# Fitting an antibody to an autophagy-related protein

The target is an autophagy-related protein from the fabid plants: MPERRQAEAARIREKYPDRIPVIVERAEKTDVPEIDKKKYLVPADLTVGQFVYVVRKRIKLSPEKAIFIFVKNILPPTAAMMSAIYEENKDEDGFLYMTYSGENTFGMMI

The starting binder is an antibody Fv: VH: QVQLKESGPGLVQPSQTLSLTCTVSGFSLTDYDINWVRQATGRGLEWMGGVEFDGDTNYNSALKSRLTITRDTSKSQVFLKMHSLQSEDTATYYCARSDGFGFPNHGGMIAWGQGTTVTVSS VL: DIQMTQSPASLSASLGETVTIECRASEDIIRFLAWYQQKPGKSPQLLIYNSYNLETGVPSRFSGSGSGTQYSLKINSLQSEDVASYFCQHYDDTPSTFGGGTKLELK

A model of the two together, with the target as the first chain:
Amino acid sequence: MPERRQAEAARIREKYPDRIPVIVERAEKTDVPEIDKKKYLVPADLTVGQFVYVVRKRIKLSPEKAIFIFVKNILPPTAAMMSAIYEENKDEDGFLYMTYSGENTFGMMI
Amino acid sequence: QVQLKESGPGLVQPSQTLSLTCTVSGFSLTDYDINWVRQATGRGLEWMGGVEFDGDTNYNSALKSRLTITRDTSKSQVFLKMHSLQSEDTATYYCARSDGFGFPNHGGMIAWGQGTTVTVSS
Amino acid sequence: DIQMTQSPASLSASLGETVTIECRASEDIIRFLAWYQQKPGKSPQLLIYNSYNLETGVPSRFSGSGSGTQYSLKINSLQSEDVASYFCQHYDDTPSTFGGGTKLELK
């Protein structure tokens, strides 16, 4: 499984060097809807805030409800570029993993 | 050399089932997504649905109730079956390859078949 | 479903002119947009993906731009081989949808 994802990420980065492979998952114990597709090929110059909007649309979240997207349990700045987030936070398999929640605190603090 | 070719009946009667085959060469169906797109005079281009490299399928919600897309990777073939044809289903039907890699937001359809014209008339 | 509104529906221009074709999405599609060229009797061919990336082999006189809900295809220095219909397509969400097309003709 990890070797398969490494090969997939390598092919993606070779063919689409201006795009970032991202996996988005829902945090446990949140009231926001489950996402139907978890893999995204994101333009490298998209901001985090723009990608949050993508996720909102995919889960069909009501406009009044908040959503927060975390990388390694930390809320990245919405103005940060996805390319910067990717280079700092990509997994060994070449994918950027992100988790979304309806709460601005991820997991247990203690 | 990458090639896609659609085949099937040119003329069908209303209420019948359309069966089309997309035969591909120059690449493996396990590496790329295949999409079905149709073009009717006066309606433009319509994405009908597709099958991803891993076999997952997606459908246009307007067609989902009567549309099934399947494939046989060993024969390099993708199939379209659509029930309950009506005159508004008259169109040229294309299959087209996209570089999806399991991503729903892939970067467009790079290679297209020549299309096959289907007329639905009594 | 995301609606794509393309304008103009038809366009006449002279050789060497610069033409612009517009495409508007009913929602922000965040540059998940492609442009296609279709010559009479032929299949569509990809020109631009991700709003601004030129597909391999496409002449540099073609360019794409836009973000949010507004997108444009520009053809600089129009050539006779550019006579075709042009379509935009979003691929932000399912279903993917196309604009109504623009038929480009020479004066």
């Amino acid at each position: 499984m990890p070797e398969r994802r490494q090969a997939e990420a390598a092919r993606i980065r070779e063919k689409y060097p201006d795009r970032i492979p991202v996996i988005v998952e829902r945090a446990e114990k949140t009231d926001v809807p489950e996402i139907d597709k978890k893999k995204y090929l994101v333009p490298a110059d998209l901001t985090v805030g723009q990608f949050v909007y993508v996720v909102r649309k995919r889960i069909k979240l009501s406009p009044e409800k908040a959503i927060f997207i975390f990388v390694k349990n930390i809320l990245p700045p919405t103005a940060a570029m996805m390319s910067a987030i990717y280079e700092e936070n990509k997994d060994e398999d070449g994918f950027l993993y992100m988790t979304y929640s309806g709460e601005n605190t991820f997991g247990m603090m203690i | 050399q990458v090639q896609l070719k659609e085949s099937g009946p040119g003329l069908v009667q209303p209420s019948q089932t359309l069966s089309l085959t997309c035969t591909v060469s120059g690449f493996s169906l396990t590496d790329y997504d295949i999409n079905w797109v149709r073009q009717a005079t006066g309606r433009g281009l319509e994405w009908m649905g597709g099958v991803e490299f891993d076999g997952d399928t997606n459908y246009n919600s307007a067609l989902k109730s009567r549309l099934t897309i399947t494939r046989d990777t060993s024969k390099s073939q993708v199939f379209l079956k659509m029930h309950s044809l009506q005159s508004e289903d008259t169109a040229t039907y294309y299959c087209a390859r996209s570089d999806g890699f399991g991503f729903p937001n892939h970067g467009g359809m790079i290679a297209w078949g020549q299309g096959t014209t289907v007329t639905v008339s009594s | 479903d995301i609606q794509m509104t393309q304008s103009p529906a038809s366009l006449s221009a002279s050789l060497g002119e610069t033409v612009t074709i517009e495409c508007r999405a009913s929602e922000d599609i965040i540059r998940f947009l492609a442009w296609y060229q279709q010559k009479p009797g032929k299949s569509p061919q990809l020109l631009i993906y991700n709003s601004y990336n030129l597909e391999t082999g496409v002449p540099s006189r073609f360019s794409g731009s836009g973000s949010g809900t507004q997108y444009s295809l520009k053809i600089n220095s129009l050539q006779s081989e550019d006579v075709a219909s042009y379509f935009c397509q979003h691929y932000d969400d399912t279903p993917s949808t196309f604009g109504g097309g623009t038929k480009l003709e020479l004066k």

The site spans a helix carrying Arg11, Ile12 and Lys15, a strand from Lys39 to Pro43, and another helix carrying Tyr53, Val54, Lys57 and Arg58. Binder residues take the prefix H: (heavy chain) or L: (light chain), and target residues take none. Numbering is sequential along each chain.

Every structure and binding outcome here is computed, not measured. Each variant is compared with the parent sequence, meaning the best design so far.

## 1. H:Phe101 and H:Phe103

Would changing H:phenylalanine 101 to glutamine and H:phenylalanine 103 to isoleucine strengthen binding? No, it is predicted to weaken.

In the parent sequence, H:Phe101 lies against Arg11, Ile12 and Lys15, while H:Phe103 nestles among Ile12, Pro21, Lys39, Tyr40, Leu41 and Phe95. The variant cannot be placed reliably, perhaps because it gives up too much nonpolar surface.

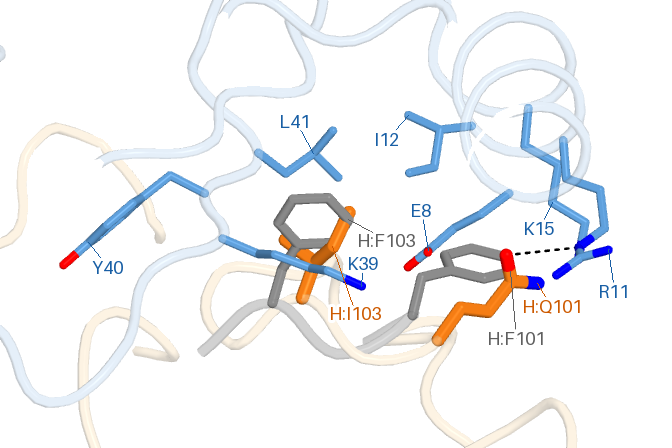
H:Gln101 and H:Ile103 near Arg11, Ile12 and Leu41, with old side chains gray, new ones orange and target residues blue. Only one of the repeated predictions is pictured each time, with dashes for its possible hydrogen bonds; some don't hold up in repeat predictions, and the text doesn't count them.

## 2. H:Pro104 and L:Ile30

What word describes the predicted effect of H:proline 104 to glutamine with L:isoleucine 30 to valine? Improvement.

The proline rests against Lys37 and Arg58, whereas glutamine forms backbone-to-backbone hydrogen bonds with Lys39 and Leu41. Proline lacks a backbone NH, so replacing it plausibly helps the loop pair with this strand. L:Val30 keeps Val54 and trades Leu46 and Gln50 for Tyr53. Both substitutions carry forward.

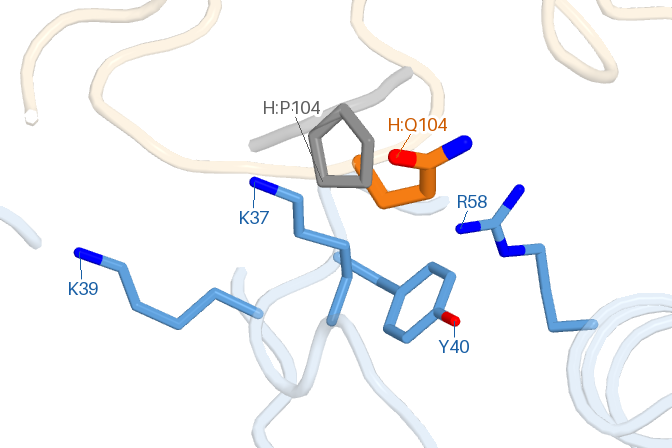
H:proline 104 to glutamine, beside Lys39, Tyr40 and Arg58.

## 3. H:Gln104 and H:Asn105

Is predicted binding gained or reduced with H:glutamine 104 to isoleucine and H:asparagine 105 to glycine? Greatly reduced.

Both original residues touch Tyr40, and the variant has no dependable binding position. Glycine may make the loop too flexible, though its effect is not isolated.

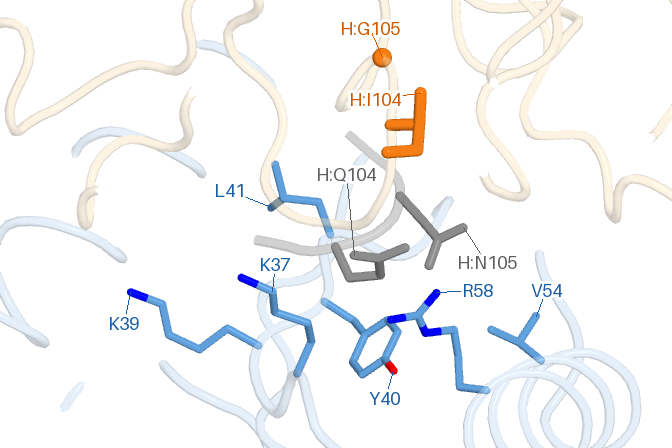
H:Ile104 and H:Gly105 overlaid on the parent's pose, near Tyr40 and Val54.

## 4. H:Gly102 and L:Tyr52

Do H:glycine 102 to aspartate and L:tyrosine 52 to asparagine make a tighter or looser binder? Much looser, the prediction says.

The glycine only grazes Lys39, and the tyrosine hydrogen-bonds to Asp45. The new contacts are uncertain, but the loop may need glycine's backbone freedom, or asparagine may fall short of Asp45.

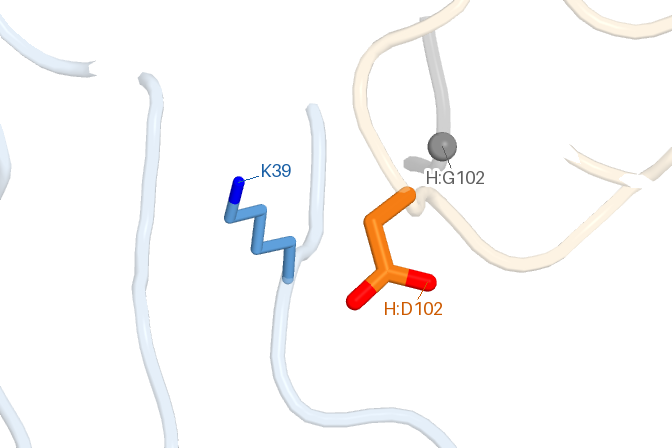
H:glycine 102 to aspartate, beside Lys39.

## 5. CDR-H3 and CDR-L1

Is it an upgrade to change H:phenylalanine 103 to aspartate, H:isoleucine 110 to leucine, L:aspartate 28 to asparagine and L:valine 30 to alanine? No, a large predicted downgrade.

No trustworthy complex emerges. Burying a charge in the largely nonpolar pocket around H:Phe103 is a likely cost. However, both light-chain substitutions also alter residues that touch Tyr53, while H:Ile110 only brushes Tyr16.

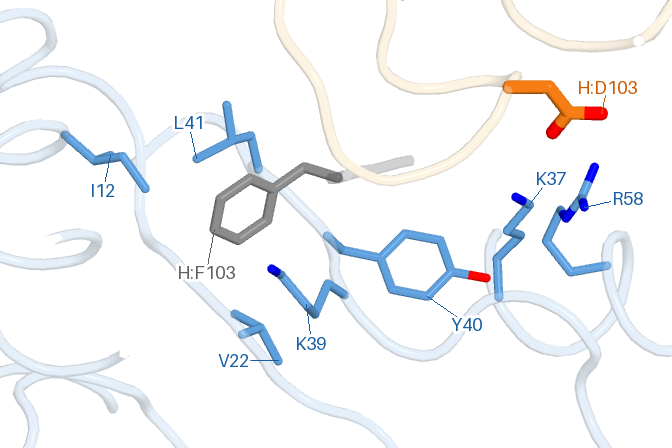
H:Asp103 overlaid on the parent's pose, near Ile12, Lys39 and Leu41.

## 6. H:Ile110 and the light chain

Would binding strengthen with H:isoleucine 110 to valine, L:valine 30 to isoleucine, L:arginine 31 to lysine and L:aspartate 92 to serine? No, it is expected to weaken.

Salt bridges from L:Arg31 to Asp45 and from L:Asp92 to Lys57 fade to glancing contacts, and L:Asp28 loses its backbone hydrogen bond to Lys57. Lysine preserves arginine's charge here without reproducing its contact.

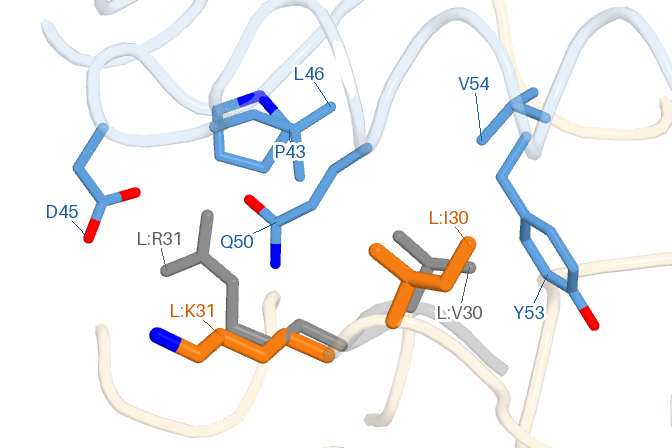
L:Ile30 and L:Lys31 near Asp45, Gln50 and Tyr53.

## 7. CDR-H3, CDR-L1 and CDR-L2

How would you sum up H:glutamine 104 to isoleucine, H:asparagine 105 to isoleucine, L:arginine 31 to isoleucine and L:asparagine 53 to threonine? A steep decline in predicted binding.

The original residues engage the Lys39 to Leu41 stretch, Asp45 and Asp18. Every replacement branches close to the backbone, which might strain the loops, but the modelled complex is too uncertain to reveal a cause.

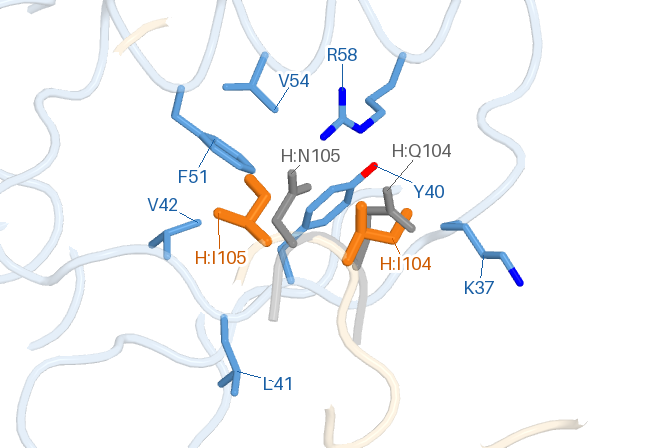
H:Ile104 and H:Ile105 near Tyr40, Val42 and Val54.

## 8. H:Phe101 and H:Phe103 again

Is binding gained or reduced with H:phenylalanine 101 to glutamate and H:phenylalanine 103 to tyrosine? Gained, by a large predicted margin.

H:Glu101 still touches Ile12 and adds salt bridges to Arg11 and Lys15, matching charges that phenylalanine cannot. H:Tyr103 keeps most of the pocket contacts and adds a hydrogen bond to Glu8. Elsewhere, H:Asp54 gains a salt bridge to Lys37, while H:Asp99 loses its own to Lys15. Both substitutions join the parent sequence.

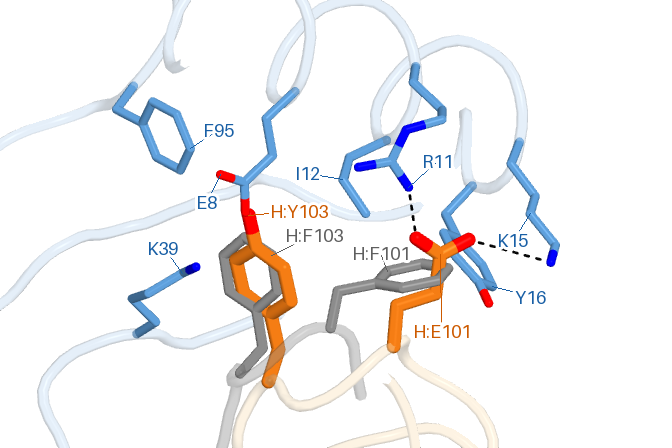
H:Glu101 and H:Tyr103 near Glu8, Arg11, Lys15 and Phe95.

## 9. H:Gln104 and the light chain

Is binding tighter or looser with H:glutamine 104 to isoleucine, L:valine 30 to isoleucine, L:arginine 31 to isoleucine and L:threonine 94 to proline? Neither; predicted affinity is similar, so the parent sequence stays.

H:Ile104 loses a hydrogen bond to Arg58 but retains the backbone pairing, which suggests that pairing matters more than the side chain. L:Ile31 gives up the Asp45 salt bridge yet still leans on Pro43 and Leu46. L:Ile30 keeps valine's partners, and L:Pro94, like the threonine, makes no lasting contact.

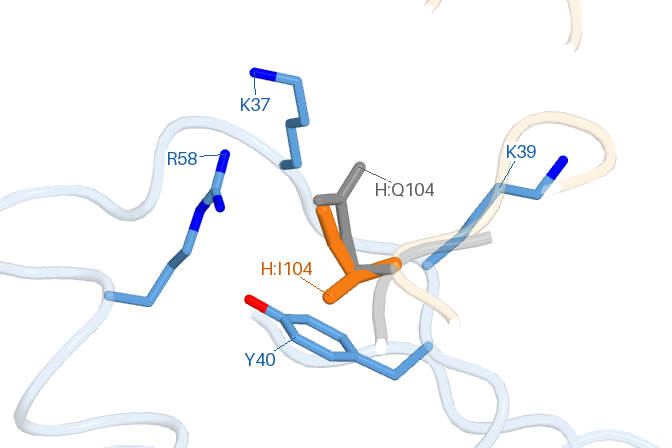
H:glutamine 104 to isoleucine, beside Lys37, Tyr40 and Arg58.

## 10. L:Asp92 and L:Asp93

Is L:aspartate 92 to phenylalanine with L:aspartate 93 to glutamate an upgrade? No, more of a predicted sidegrade, and it is not kept.

L:Phe92 exchanges the Lys57 salt bridge for packing against Tyr53, Val54 and Lys57. L:Glu93 takes over the bridge, which may explain the even result.

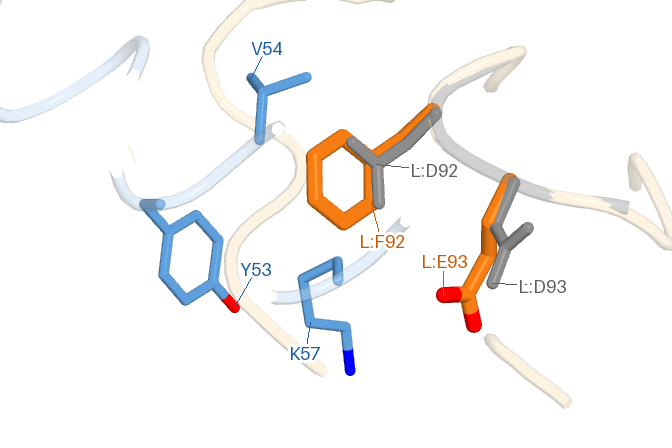
L:Phe92 and L:Glu93 near Tyr53, Val54 and Lys57.

## 11. H:Tyr32 and H:Tyr103

Would H:tyrosine 32 to lysine and H:tyrosine 103 to aspartate strengthen binding? No, predicted binding weakens sharply.

The variant finds no convincing placement. Lysine may repel Lys15, the hydrogen-bond partner of H:Tyr32, and aspartate again replaces the pocket-filling ring with a small charged group.

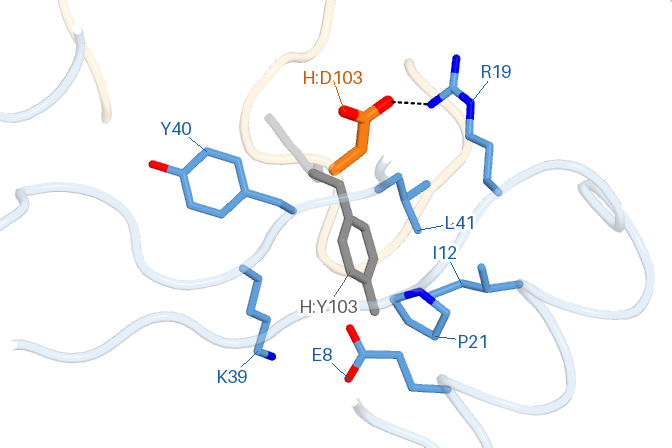
H:tyrosine 103 to aspartate, among Glu8, Ile12 and Leu41.

## 12. L:Arg31 and L:Phe32

What is predicted for L:arginine 31 to alanine with L:phenylalanine 32 to tryptophan? Decline, and a large one.

Alanine loses arginine's contacts with Pro43, Asp45 and Leu46, while the larger ring keeps Pro43 but shifts from Val54 to Val42. The heavy chain also loses salt bridges to Lys15 and Lys37, hinting that the whole antibody sits differently.

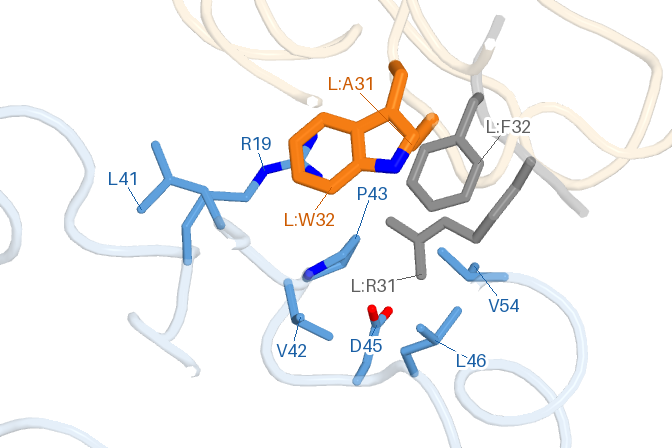
L:Ala31 and L:Trp32 near Val42, Pro43, Asp45 and Leu46.

## 13. H:Gln104 and the light-chain loops

Is binding gained or reduced with H:glutamine 104 to isoleucine, L:arginine 31 to isoleucine, L:tyrosine 52 to lysine and L:aspartate 92 to serine? Neither; the prediction is about level, and the parent sequence stands.

The isoleucines again preserve backbone pairing and packing. Lost salt bridges appear to be covered by neighbours: L:Lys52 bridges to Asp45, where tyrosine offers a hydrogen bond, and L:Asp93 picks up Lys57 as L:Ser92 lets go.

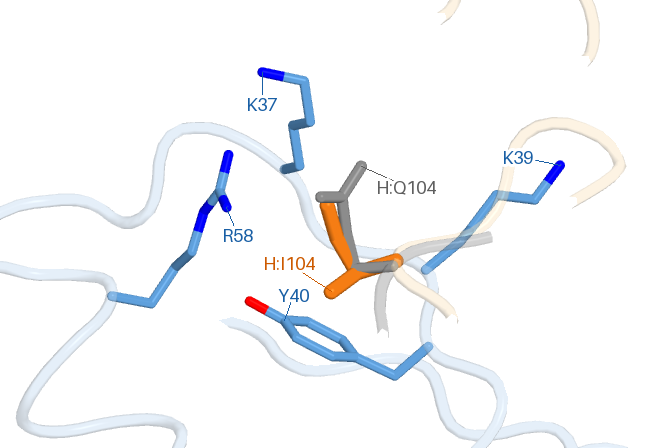
H:glutamine 104 to isoleucine, beside Lys37, Lys39 and Tyr40.

## 14. CDR-H1, CDR-H3 and CDR-L3

Do H:tyrosine 32 to phenylalanine, H:asparagine 105 to leucine, L:tyrosine 91 to leucine and L:serine 96 to tryptophan give a tighter or looser binder? Tighter, as modelled, and all four carry forward.

Where asparagine skims the surface, H:Leu105 settles against Tyr40, Val42 and Val54, a nonpolar patch suited to leucine. That is a plausible source of the gain, although it is not tested alone. H:Phe32 loses the hydrogen bond to Lys15, and neither light-chain position holds a steady target contact before or after.

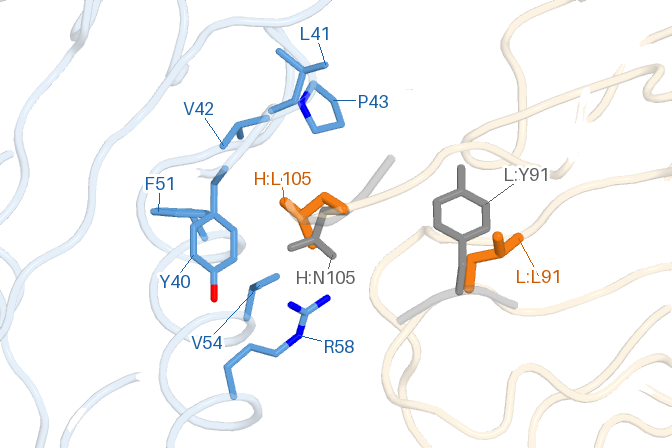
H:Leu105 and L:Leu91 with Tyr40, Val42 and Val54.

## 15. H:Asp54 and H:Glu101

Is H:aspartate 54 to glutamate with H:glutamate 101 to aspartate an upgrade? No, it computes as a sidegrade and is left behind.

Either acid at H:54 reaches Lys37. The shorter H:Asp101 loses the Arg11 salt bridge but keeps Lys15 and hydrogen-bonds to Tyr16, apparently a fair exchange.

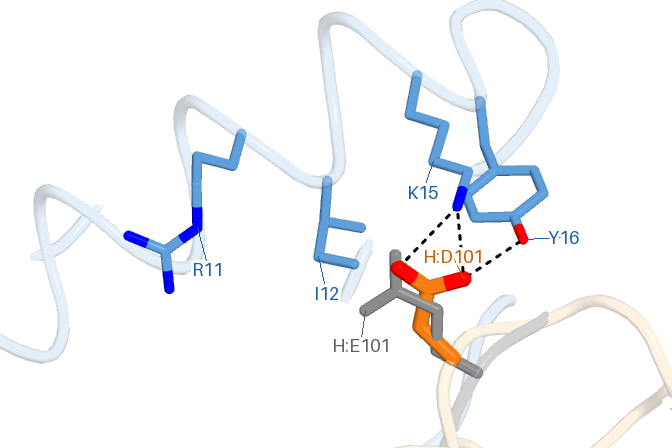
H:glutamate 101 to aspartate, beside Arg11, Lys15 and Tyr16.

## 16. H:Asp54 and L:Tyr49

Would binding strengthen with H:aspartate 54 to tyrosine and L:tyrosine 49 to arginine? No, it is predicted to weaken.

H:Tyr54 forfeits the Lys37 salt bridge. In the framework, L:Arg49 turns a hydrogen bond with Asp18 into a salt bridge, but puts positive charge beside Arg19, where the tyrosine packs. Either substitution could account for the loss.

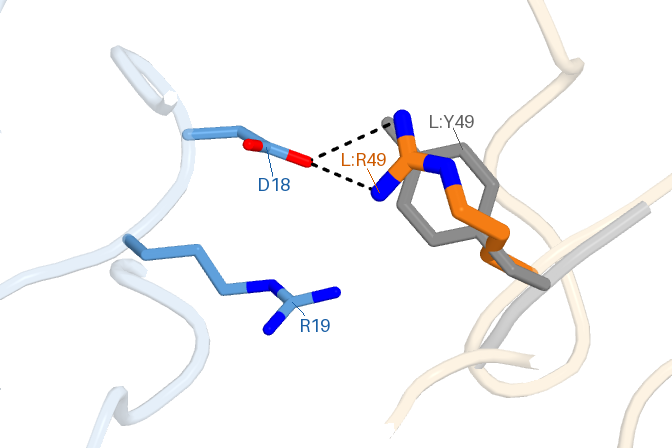
L:tyrosine 49 to arginine, beside Asp18 and Arg19.

## What this target wants

Variant 14 is the best design overall: VH: QVQLKESGPGLVQPSQTLSLTCTVSGFSLTDFDINWVRQATGRGLEWMGGVEFDGDTNYNSALKSRLTITRDTSKSQVFLKMHSLQSEDTATYYCARSDGEGYQLHGGMIAWGQGTTVTVSS VL: DIQMTQSPASLSASLGETVTIECRASEDIVRFLAWYQQKPGKSPQLLIYNSYNLETGVPSRFSGSGSGTQYSLKINSLQSEDVASYFCQHLDDTPWTFGGGTKLELK

It carries H:Phe32, H:Glu101, H:Tyr103, H:Gln104, H:Leu105, L:Val30, L:Leu91 and L:Trp96. Its predicted binding is far better than that of the starting design, and its interface is modelled with confidence.

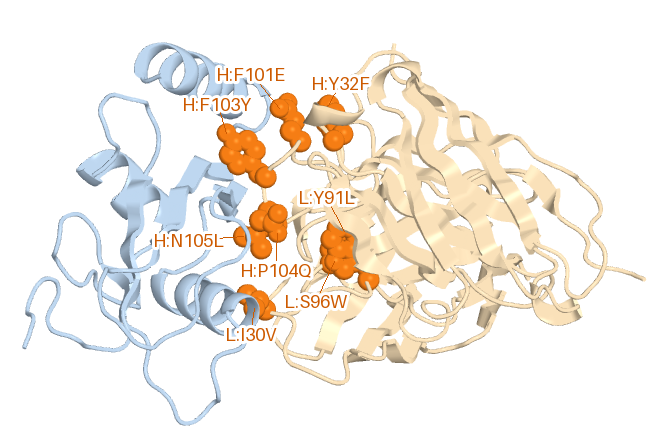
The whole final complex, with the target pale blue, the binder pale orange and side chains that differ from the start as orange spheres.

The predictions favor an interface centred on CDR-H3. That means an acid at H:101 facing Arg11 and Lys15, and an aromatic ring at H:103 among Ile12, Leu41 and Phe95, where tyrosine also reaches Glu8. At H:104, glutamine or isoleucine can supply backbone pairing with Lys39 and Leu41, while leucine at H:105 covers the adjacent nonpolar patch.

Around this core, they favor CDR-H2 acids near Lys37, an acid at L:92 or L:93 for Lys57, and enough side chain at L:31 to pack against Leu46. Asp45 can take its salt bridge from L:31 or L:52.

They disfavor variants with aspartate at H:102 or H:103, glycine or isoleucine at H:105, alanine and tryptophan at L:31 and L:32, or added positive charge beside Arg19. Because every variant combines substitutions, each of these single-position preferences remains an inference.